# Mutating a minibinder against 5-hydroxyisourate hydrolase

The target is 5-hydroxyisourate hydrolase from Boreoeutheria.

Target sequence: MESGSSPLTTHVLDTTSGLPAGGLGLHLSQLTGLGQQWTELKKSHTDMDGRCPGLLKPGQLQPGTYKLSFDTEGYWKKRGQESFYPYIEVVFTITNESQKFHVPLLLSPWSYTTYRGS

Starting binder sequence: GPRKVLPGMVVAVPPADAFPGLSRAALQRLYERYDANMERFIRRVRGEDEDAAFAAEERLRAMRGVFERALAELQ

Co-folded model of the target and the binder:
């Protein structure tokens, strides 16, 4: 299962509906310039399974500090729901780029959970 | 027994004063709806994605605390 696998993945689940969070805007950024600014690497939306294929291609992961940013206000607004979080940012540092990283998000209007999954 | 801890886990919940426009009755209904939805989600994912089930359980525990404090502050 190693060849062709994306090194960085996410999966967003909507815990109010119990279903994947499809159509959630997100972008991936990397800290660059001596740690002074975020450079956007990818901007996309989750698919109907709540995943974002092609967030990074095999071999694209480098050591560094990354941020996944989720447009949660946009997601909830389409559903007629107020959200406590206008957006959610998950910041993490990768030191061993040969590993794979799965960073899921369990999303509600007033709370969320993220972790490094397997 | 020892509790599983997921690497890098963050459980984000609002402060108890995040519901200033709600009556006590409305807050109680929100609590009941949230709790029921989370319990249903946990049942759905258990056996398929145990990390998601565990993460959801931890969040539910934290949110129950938020709701109880919010209700107590409304008196």
């Amino acid at each position: 299962m190693e060849s062709g696998s994306s090194p960085l993945t996410t999966h967003v689940l909507d815990t109010t509906s119990g279903l994947p969070a499809g159509g959630l805007g997100l972008h991936l950024s990397q800290l660059t310039g001596l740690g002074q600014q975020w450079t956007e690497l990818k901007k996309s939306h989750t698919d109907m399974d709540g995943r974002c294929p092609g967030l990074l291609k095999p071999g694209q992961l480098q050591p560094g500090t990354y941020k996944l940013s989720f447009d949660t206000e946009g997601y909830w607004k389409k559903r007629g729901q107020e959200s406590f979080y206008p957006y959610i940012e998950v910041v993490f540092t990768i030191t061993n780029e040969s590993q794979k990283f799965h960073v899921p998000l369990l999303l509600s209007p007033w709370s969320y959970t993220t972790y490094r999954g397997s | 027994g020892p509790r599983k801890v997921l690497p890098g886990m963050v459980v984000a919940v609002p402060p108890a004063d995040a519901f200033p426009g709600l009556s006590r009755a409305a807050l109680q209904r929100l609590y009941e709806r949230y709790d029921a939805n989370m319990e249903r989600f946990i049942r759905r994912v258990r056996g398929e994605d145990e990390d998601a089930a565990f993460a959801a359980e931890e969040r539910l525990r934290a949110m129950r605390g938020v709701f109880e404090r919010a209700l107590a502050e409304l008196q």

Every structure and binding outcome here is a computer prediction, with nothing measured in the laboratory.

## Variant 1: M38A + A56L + R59K

Is M38A + A56L + R59K predicted to strengthen binding?

Result: No, predicted binding gets far weaker. The starting design remains the incumbent, the best so far and the basis for each new variant.

In the incumbent, binder R59 hydrogen-bonds to target T15 and the backbone of L106 and S111. Binder M38 also rests against target T15, while binder A56 grazes target L106. The variant has no reliable pose, so its contacts are unknown and no single mutation can be blamed.

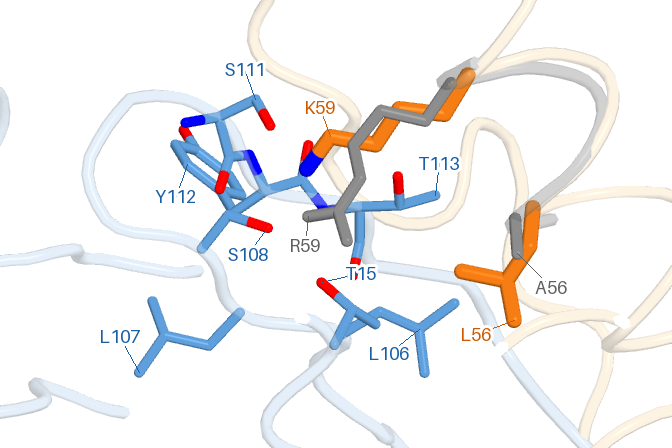
R59K and A56L are overlaid on the incumbent's pose near target T15, L106 and S111, with old side chains gray, new ones orange and target residues blue. Here and below, any dashes link polar atoms that lie close in one sampled model; the text goes by what most predictions agree on, which may be fewer bonds.

## Variant 2: P14W + R44T

How does P14W + R44T affect the computed favorability of binding?

Result: It drops sharply, and the incumbent stays.

Binder loop residue P14 normally nestles against target F84 and W110, and R44 in the binder's first helix hydrogen-bonds to the backbone of target G18. The variant cannot be placed with confidence. Tryptophan may crowd the aromatic patch or alter a loop shaped by proline, but this pair alone cannot establish that.

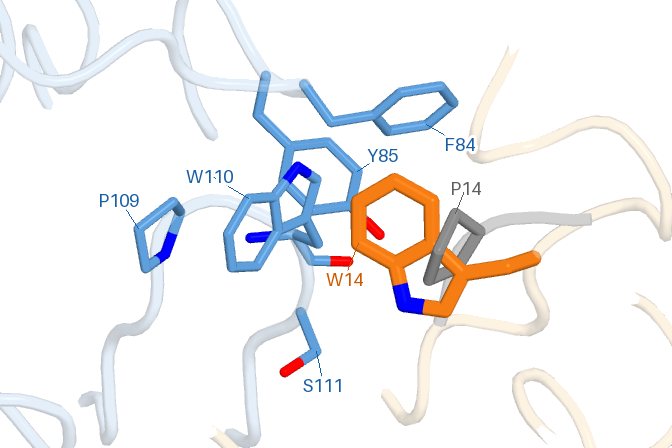
P14W is overlaid on the incumbent's pose near target F84, Y85 and W110.

## Variant 3: V13Y + L30F + M63Q

Is V13Y + L30F + M63Q expected to make the binder stickier?

Result: No, it is predicted to be much less sticky and is discarded.

Binder L30 and M63, one on each helix, lie against target W110 and S111 respectively, and binder loop residue V13 brushes both. No dependable pose emerges for the variant. Added aromatic bulk or glutamine's polarity could disturb this patch.

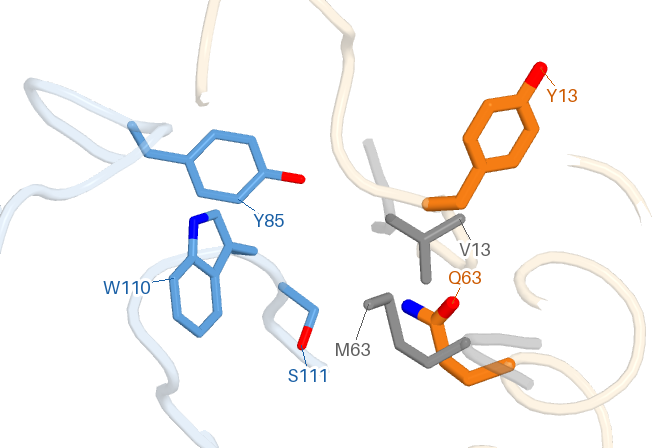
V13Y and M63Q are superimposed on the incumbent's pose beside target Y85, W110 and S111.

## Variant 4: A56R

Does A56R strengthen modelled binding?

Result: No, modelled binding becomes far weaker, so alanine stays.

A56, on the binder's second helix, only just reaches target L106. A long, charged arginine may fit poorly beside that hydrophobic residue and could repel the binder's nearby R59. Without a trustworthy pose, both explanations remain inferences.

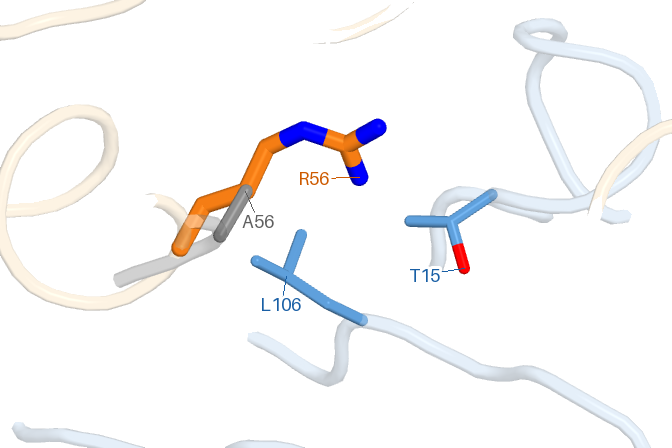
A56R is overlaid on the incumbent's pose near target T15 and L106.

## Variant 5: V10K + E39Q + R59T

What does V10K + E39Q + R59T do to the predicted favorability of binding?

Result: It goes up greatly, and this variant becomes the incumbent.

On the binder's strand, K10 keeps valine's backbone hydrogen bond with target T114 and adds packing and a hydrogen bond to target Y112. Lysine's long carbon chain and polar tip plausibly suit a tyrosine.

Binder T59 trades arginine's broad network for a hydrogen bond to target T113, while binder position 39 has no lasting contact before or after. Elsewhere, the backbone of binder V13 gains a hydrogen bond to target Y85, and binder N37 settles against target T16. No single mutation can take the credit.

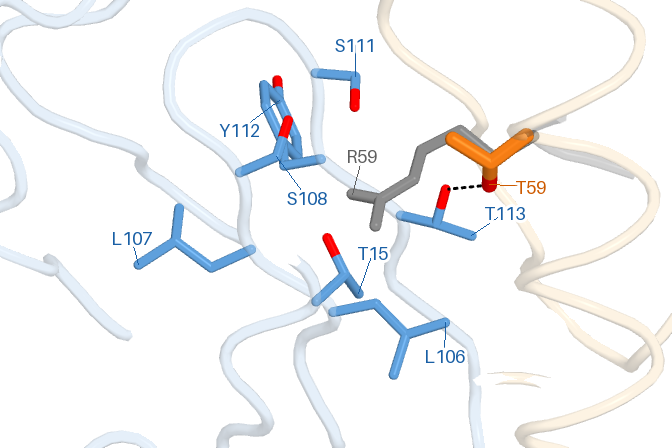
R59T is shown with target T15, L106, S111, Y112 and T113.

## Variant 6: A12Y + A18L + L30I

Is the binder predicted to be stickier with A12Y + A18L + L30I?

Result: No, predicted stickiness is about the same, and the incumbent holds.

Binder Y12 preserves the backbone pairing with target Y112. Binder L18 touches target W110 as well as F84, and binder I30 still meets W110. Losses may offset the gains, since binder K10 and V13 give up hydrogen bonds to target Y112 and Y85, respectively.

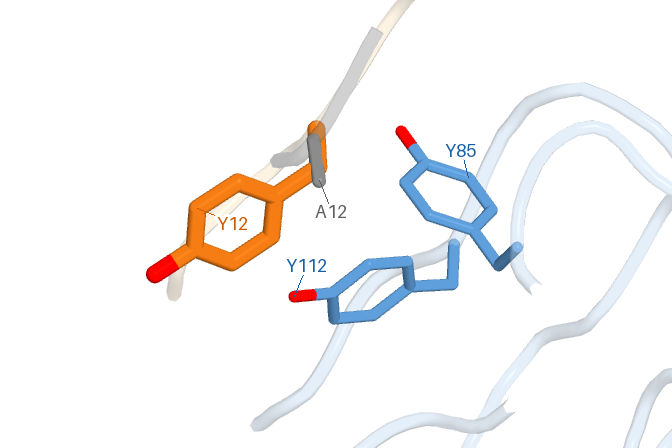
A12Y appears beside target Y85 and Y112.

## Variant 7: V11I + V13A

Does V11I + V13A strengthen computed binding?

Result: No, computed binding stays about level, and neither mutation is kept.

Binder I11 leans on target T113, which valine only skims. Binder A13 retains the hydrogen bond to target Y85. That bond uses the binder's backbone, which may explain why a smaller side chain is tolerated.

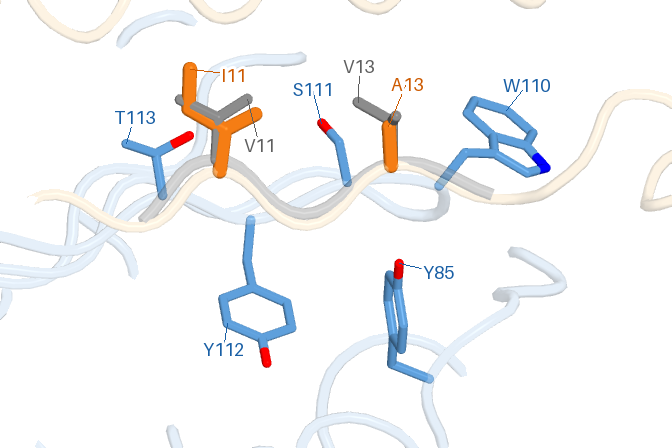
V13A and V11I are shown with target Y85, W110, Y112 and T113.

## Variant 8: M9R + K10N + F41S

How does the modelled favorability of binding respond to M9R + K10N + F41S?

Result: It falls steeply, leaving the incumbent in place.

F41, on the binder's first helix, covers target L13, T15, G18 and L106, whereas serine offers only a hydrogen bond to the G18 backbone. Binder R9 keeps target Y115 but loses T113, and binder N10 loses target Y112. Uncovering the leucines is a plausible cost, though all three mutations remove contacts.

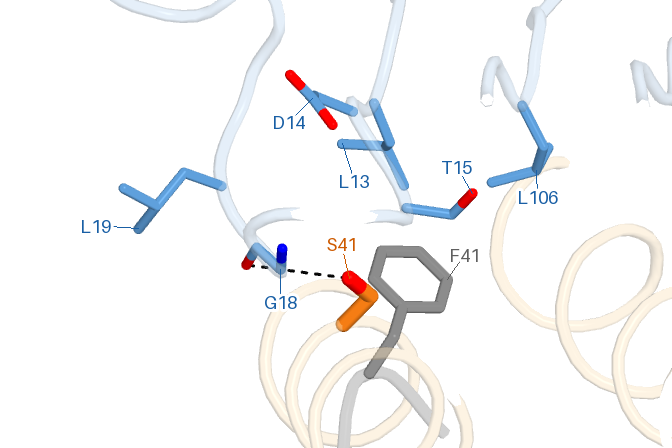
F41S faces target L13, T15, G18 and L106.

## Variant 9: P15A + L30V

Is P15A + L30V expected to give a stickier binder?

Result: No, little change is predicted, and the incumbent remains.

Binder A15 loses proline's contact with target F84, while binder V30 still reaches target W110. This suggests that the proline contact is dispensable and that a smaller aliphatic residue suffices at position 30.

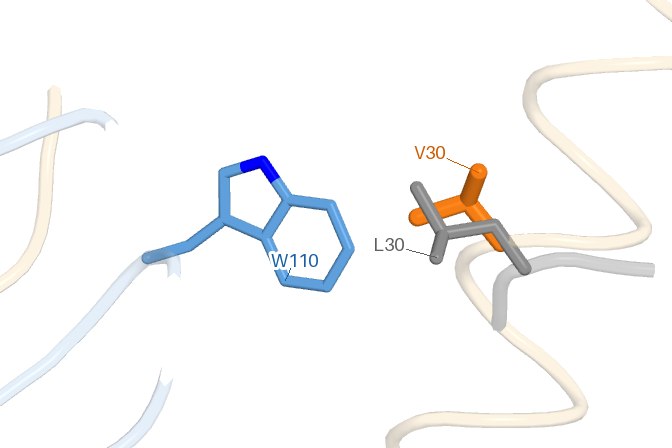
L30V is shown next to target W110.

## Variant 10: D17S + E73L

Does D17S + E73L strengthen predicted binding?

Result: Yes, predicted binding is stronger, and both mutations join the incumbent.

Neither binder position, 17 in the loop or 73 on the second helix, makes steady contact before or after. Binder A12 even loses its backbone hydrogen bond to target Y85. The mutations remove two negative charges, but the contacts do not explain the gain.

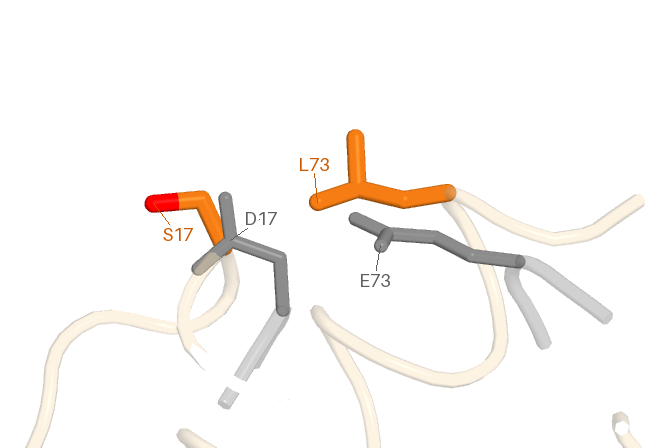
D17S and E73L are shown with no target residue near enough to draw.

## Variant 11: G8Y + K10N + N37S

How is the computed favorability of binding affected by G8Y + K10N + N37S?

Result: It goes far down, and the variant is dropped.

The pose shifts. Binder Y8 takes over the backbone pairing with target T114, and binder N10 pairs with target Y112 instead, suggesting that the strand slips by two residues. Binder L6 and M9 leave target Y115, and binder P7 loses its backbone bond with target R116. Binder S37 only grazes target T16, where asparagine packs. Which mutation drives the shift is unresolved.

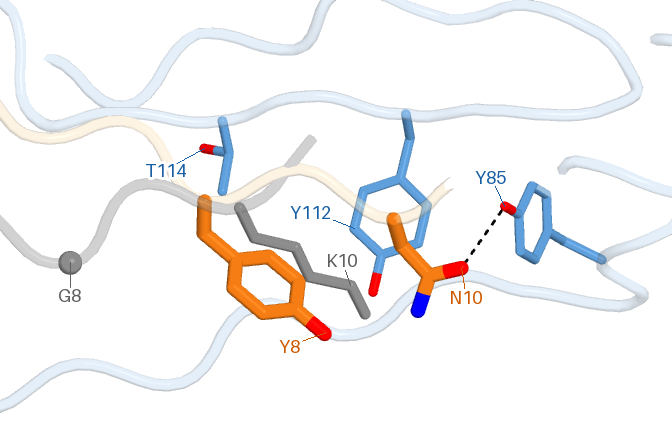
K10N and G8Y appear near target Y85, Y112 and T114, with the old binder overlaid on the new pose.

## Variant 12: G8I

Is G8I predicted to make the binder stickier?

Result: No, expected stickiness is essentially unchanged, so glycine stays.

Glycine in this binder loop hardly meets the target. Isoleucine reaches target R116, but binder K10 stops packing against target Y112, and the two effects may cancel.

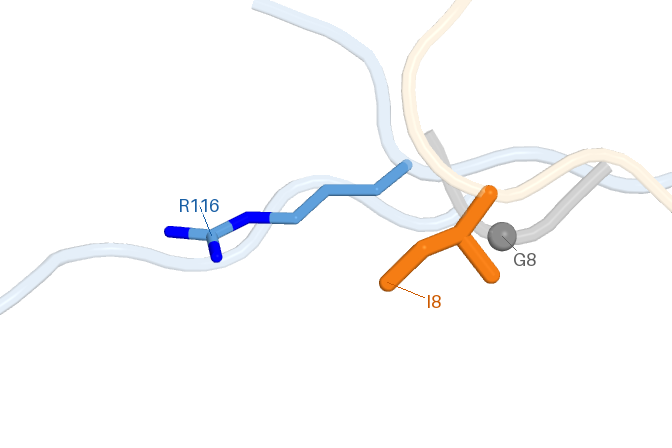
G8I is shown beside target R116.

## Variant 13: R44T

Is binding expected to strengthen with R44T?

Result: No, predicted binding stays about the same, and the incumbent keeps arginine.

Binder R44 lies against target G18, which threonine scarcely reaches, so this contact seems to matter little. That points to P14W as the likelier problem in variant 2, although the incumbent has since changed.

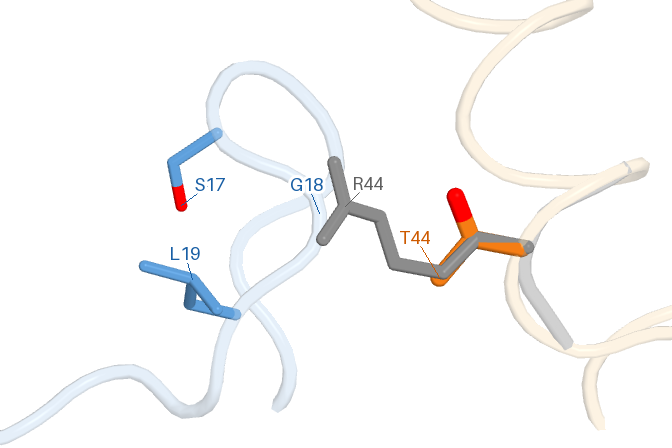
R44T appears with target S17, G18 and L19.

## Variant 14: A18V

What happens to the predicted favorability of binding with A18V?

Result: It goes down, so alanine is retained.

Either side chain in this binder loop touches target F84. Elsewhere, however, binder F41 loses target T15 and L106, and binder V13 loses its hydrogen bond to target Y85, while binder M63 gains target W110. Leucine is tolerated here in variant 6, alongside other mutations, so valine's branching close to the backbone may matter more than its size.

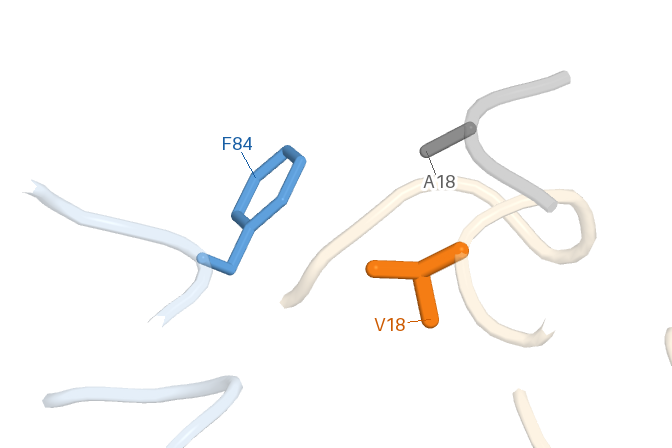
A18V sits next to target F84.

## Variant 15: L30Y + T59Q

Does L30Y + T59Q make the modelled binder stickier?

Result: No, it is predicted to be less sticky, and the incumbent stands.

Binder Q59 keeps a hydrogen bond to target T113, adds another to S111 and packs against S111 and Y112. Binder Y30, however, loses leucine's contact with target W110. That loss may outweigh the extra bonds, although the two mutations are not tested separately.

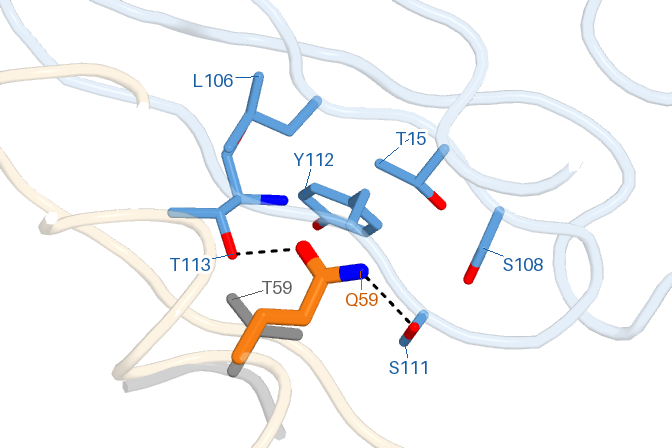
T59Q is shown among target S111, Y112 and T113.

## Variant 16: M9A

Does M9A strengthen computed binding?

Result: No, computed binding weakens, and methionine stays.

Binder M9, just before the strand, spans target T113 and Y115, while alanine makes only glancing contact. The backbones of binder P7 and A52 also lose hydrogen bonds to target R116 and Y115, respectively. Methionine's long, nonpolar side chain probably steadies this end of the interface.

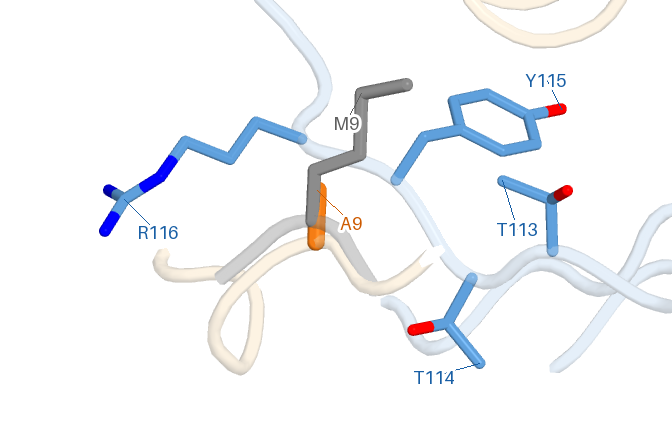
M9A appears alongside target T113, T114, Y115 and R116.

## Variant 17: N37D

How does N37D affect the modelled favorability of binding?

Result: It rises, making this variant the incumbent.

On the binder's first helix, aspartate rests against target T16 just as asparagine does. Binder A12 gains packing with target Y85, while binder Y34 loses it with target W110. The mutation adds a negative charge with little change in shape, but the contacts give no clear reason for the improvement.

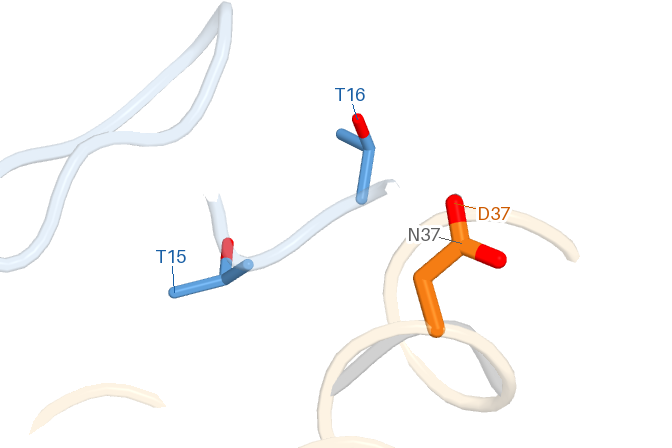
N37D is shown near target T15 and T16.

## Variant 18: A12I + D49K

Is A12I + D49K expected to make the binder stickier?

Result: No, predicted stickiness is about equal, and neither mutation carries forward.

Binder I12 reproduces alanine's contacts with target Y85 and Y112. K49, in the loop between the binder's helices, newly reaches target L13. Binder K10 loses its contacts with target Y112, possibly offsetting that gain.

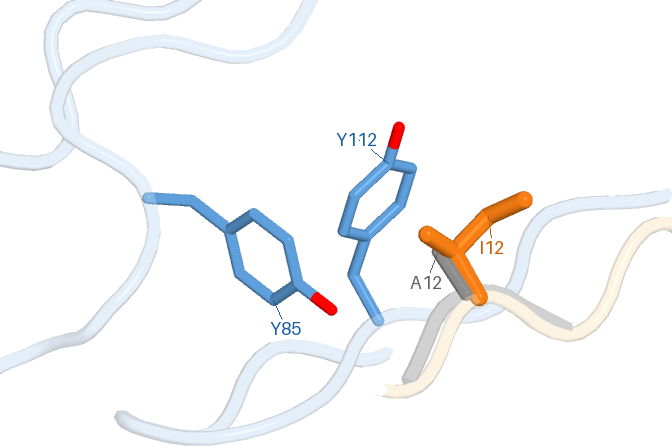
A12I lies beside target Y85 and Y112.

## Variant 19: K10H + D49S

Does K10H + D49S strengthen predicted binding?

Result: No, predicted binding is much the same, and the incumbent stays.

Binder H10 keeps the backbone pairing with target T114 and the packing against target Y112, but lacks lysine's hydrogen bond to that tyrosine. Binder S49, like aspartate, only brushes target Y115. The lysine hydrogen bond therefore appears dispensable.

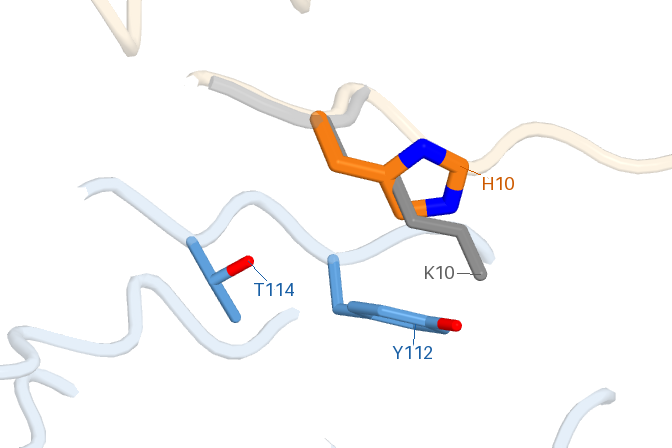
K10H is shown with target Y112 and T114.

## The final design: V10K + D17S + N37D + E39Q + R59T + E73L

Variant 17 is the best overall, carrying forward the mutations of variants 5 and 10. Its interface is modelled with confidence, and its predicted binding is far stronger than the starting design's.

Final binder sequence: GPRKVLPGMKVAVPPASAFPGLSRAALQRLYERYDADMQRFIRRVRGEDEDAAFAAEETLRAMRGVFERALALLQ

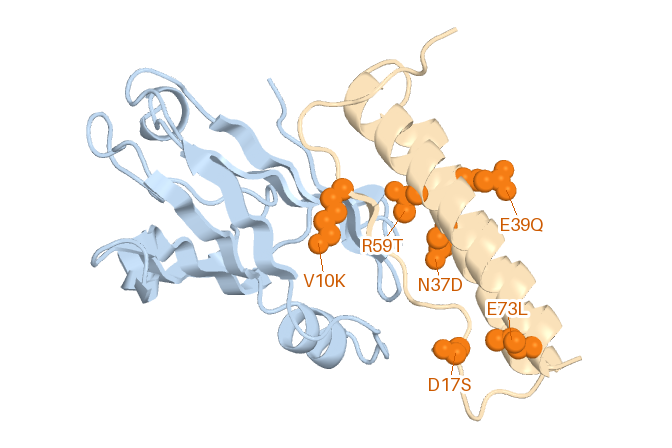
The final complex has the target in pale blue and the binder in pale orange, with side chains that differ from the start as orange spheres.

## What this target wants from a binder

The predictions favor a binder strand held in register, with the backbones of binder positions 7, 10 and 12 paired to target R116, T114 and Y112. Lysine or histidine suits binder position 10, while asparagine appears only in combinations that fare far worse. Position 12 accepts alanine, isoleucine or tyrosine.

Around that strand, the predictions favor nonpolar packing. Binder M9 supplies a long side chain against target T113 and Y115, and binder F41 lays an aromatic ring over target L13 and L106, though only M9 is tested alone. Near target F84 and W110, the favored binder residues are proline at 14, alanine over valine at 18, and leucine, isoleucine or valine at 30.

Among the binder's polar positions, aspartate is preferred to asparagine at 37. Threonine at 59, hydrogen-bonded to target T113, and the removal of acids at 17 and 73 each belong to favorable combinations.

The predictions argue against shortening binder M9 to alanine or placing arginine at 56. Less directly, they disfavor aromatic residues at binder positions 13, 14 and 30. Added contacts often come with losses elsewhere, so the predictions favor preserving the strand pairing and the packing around it.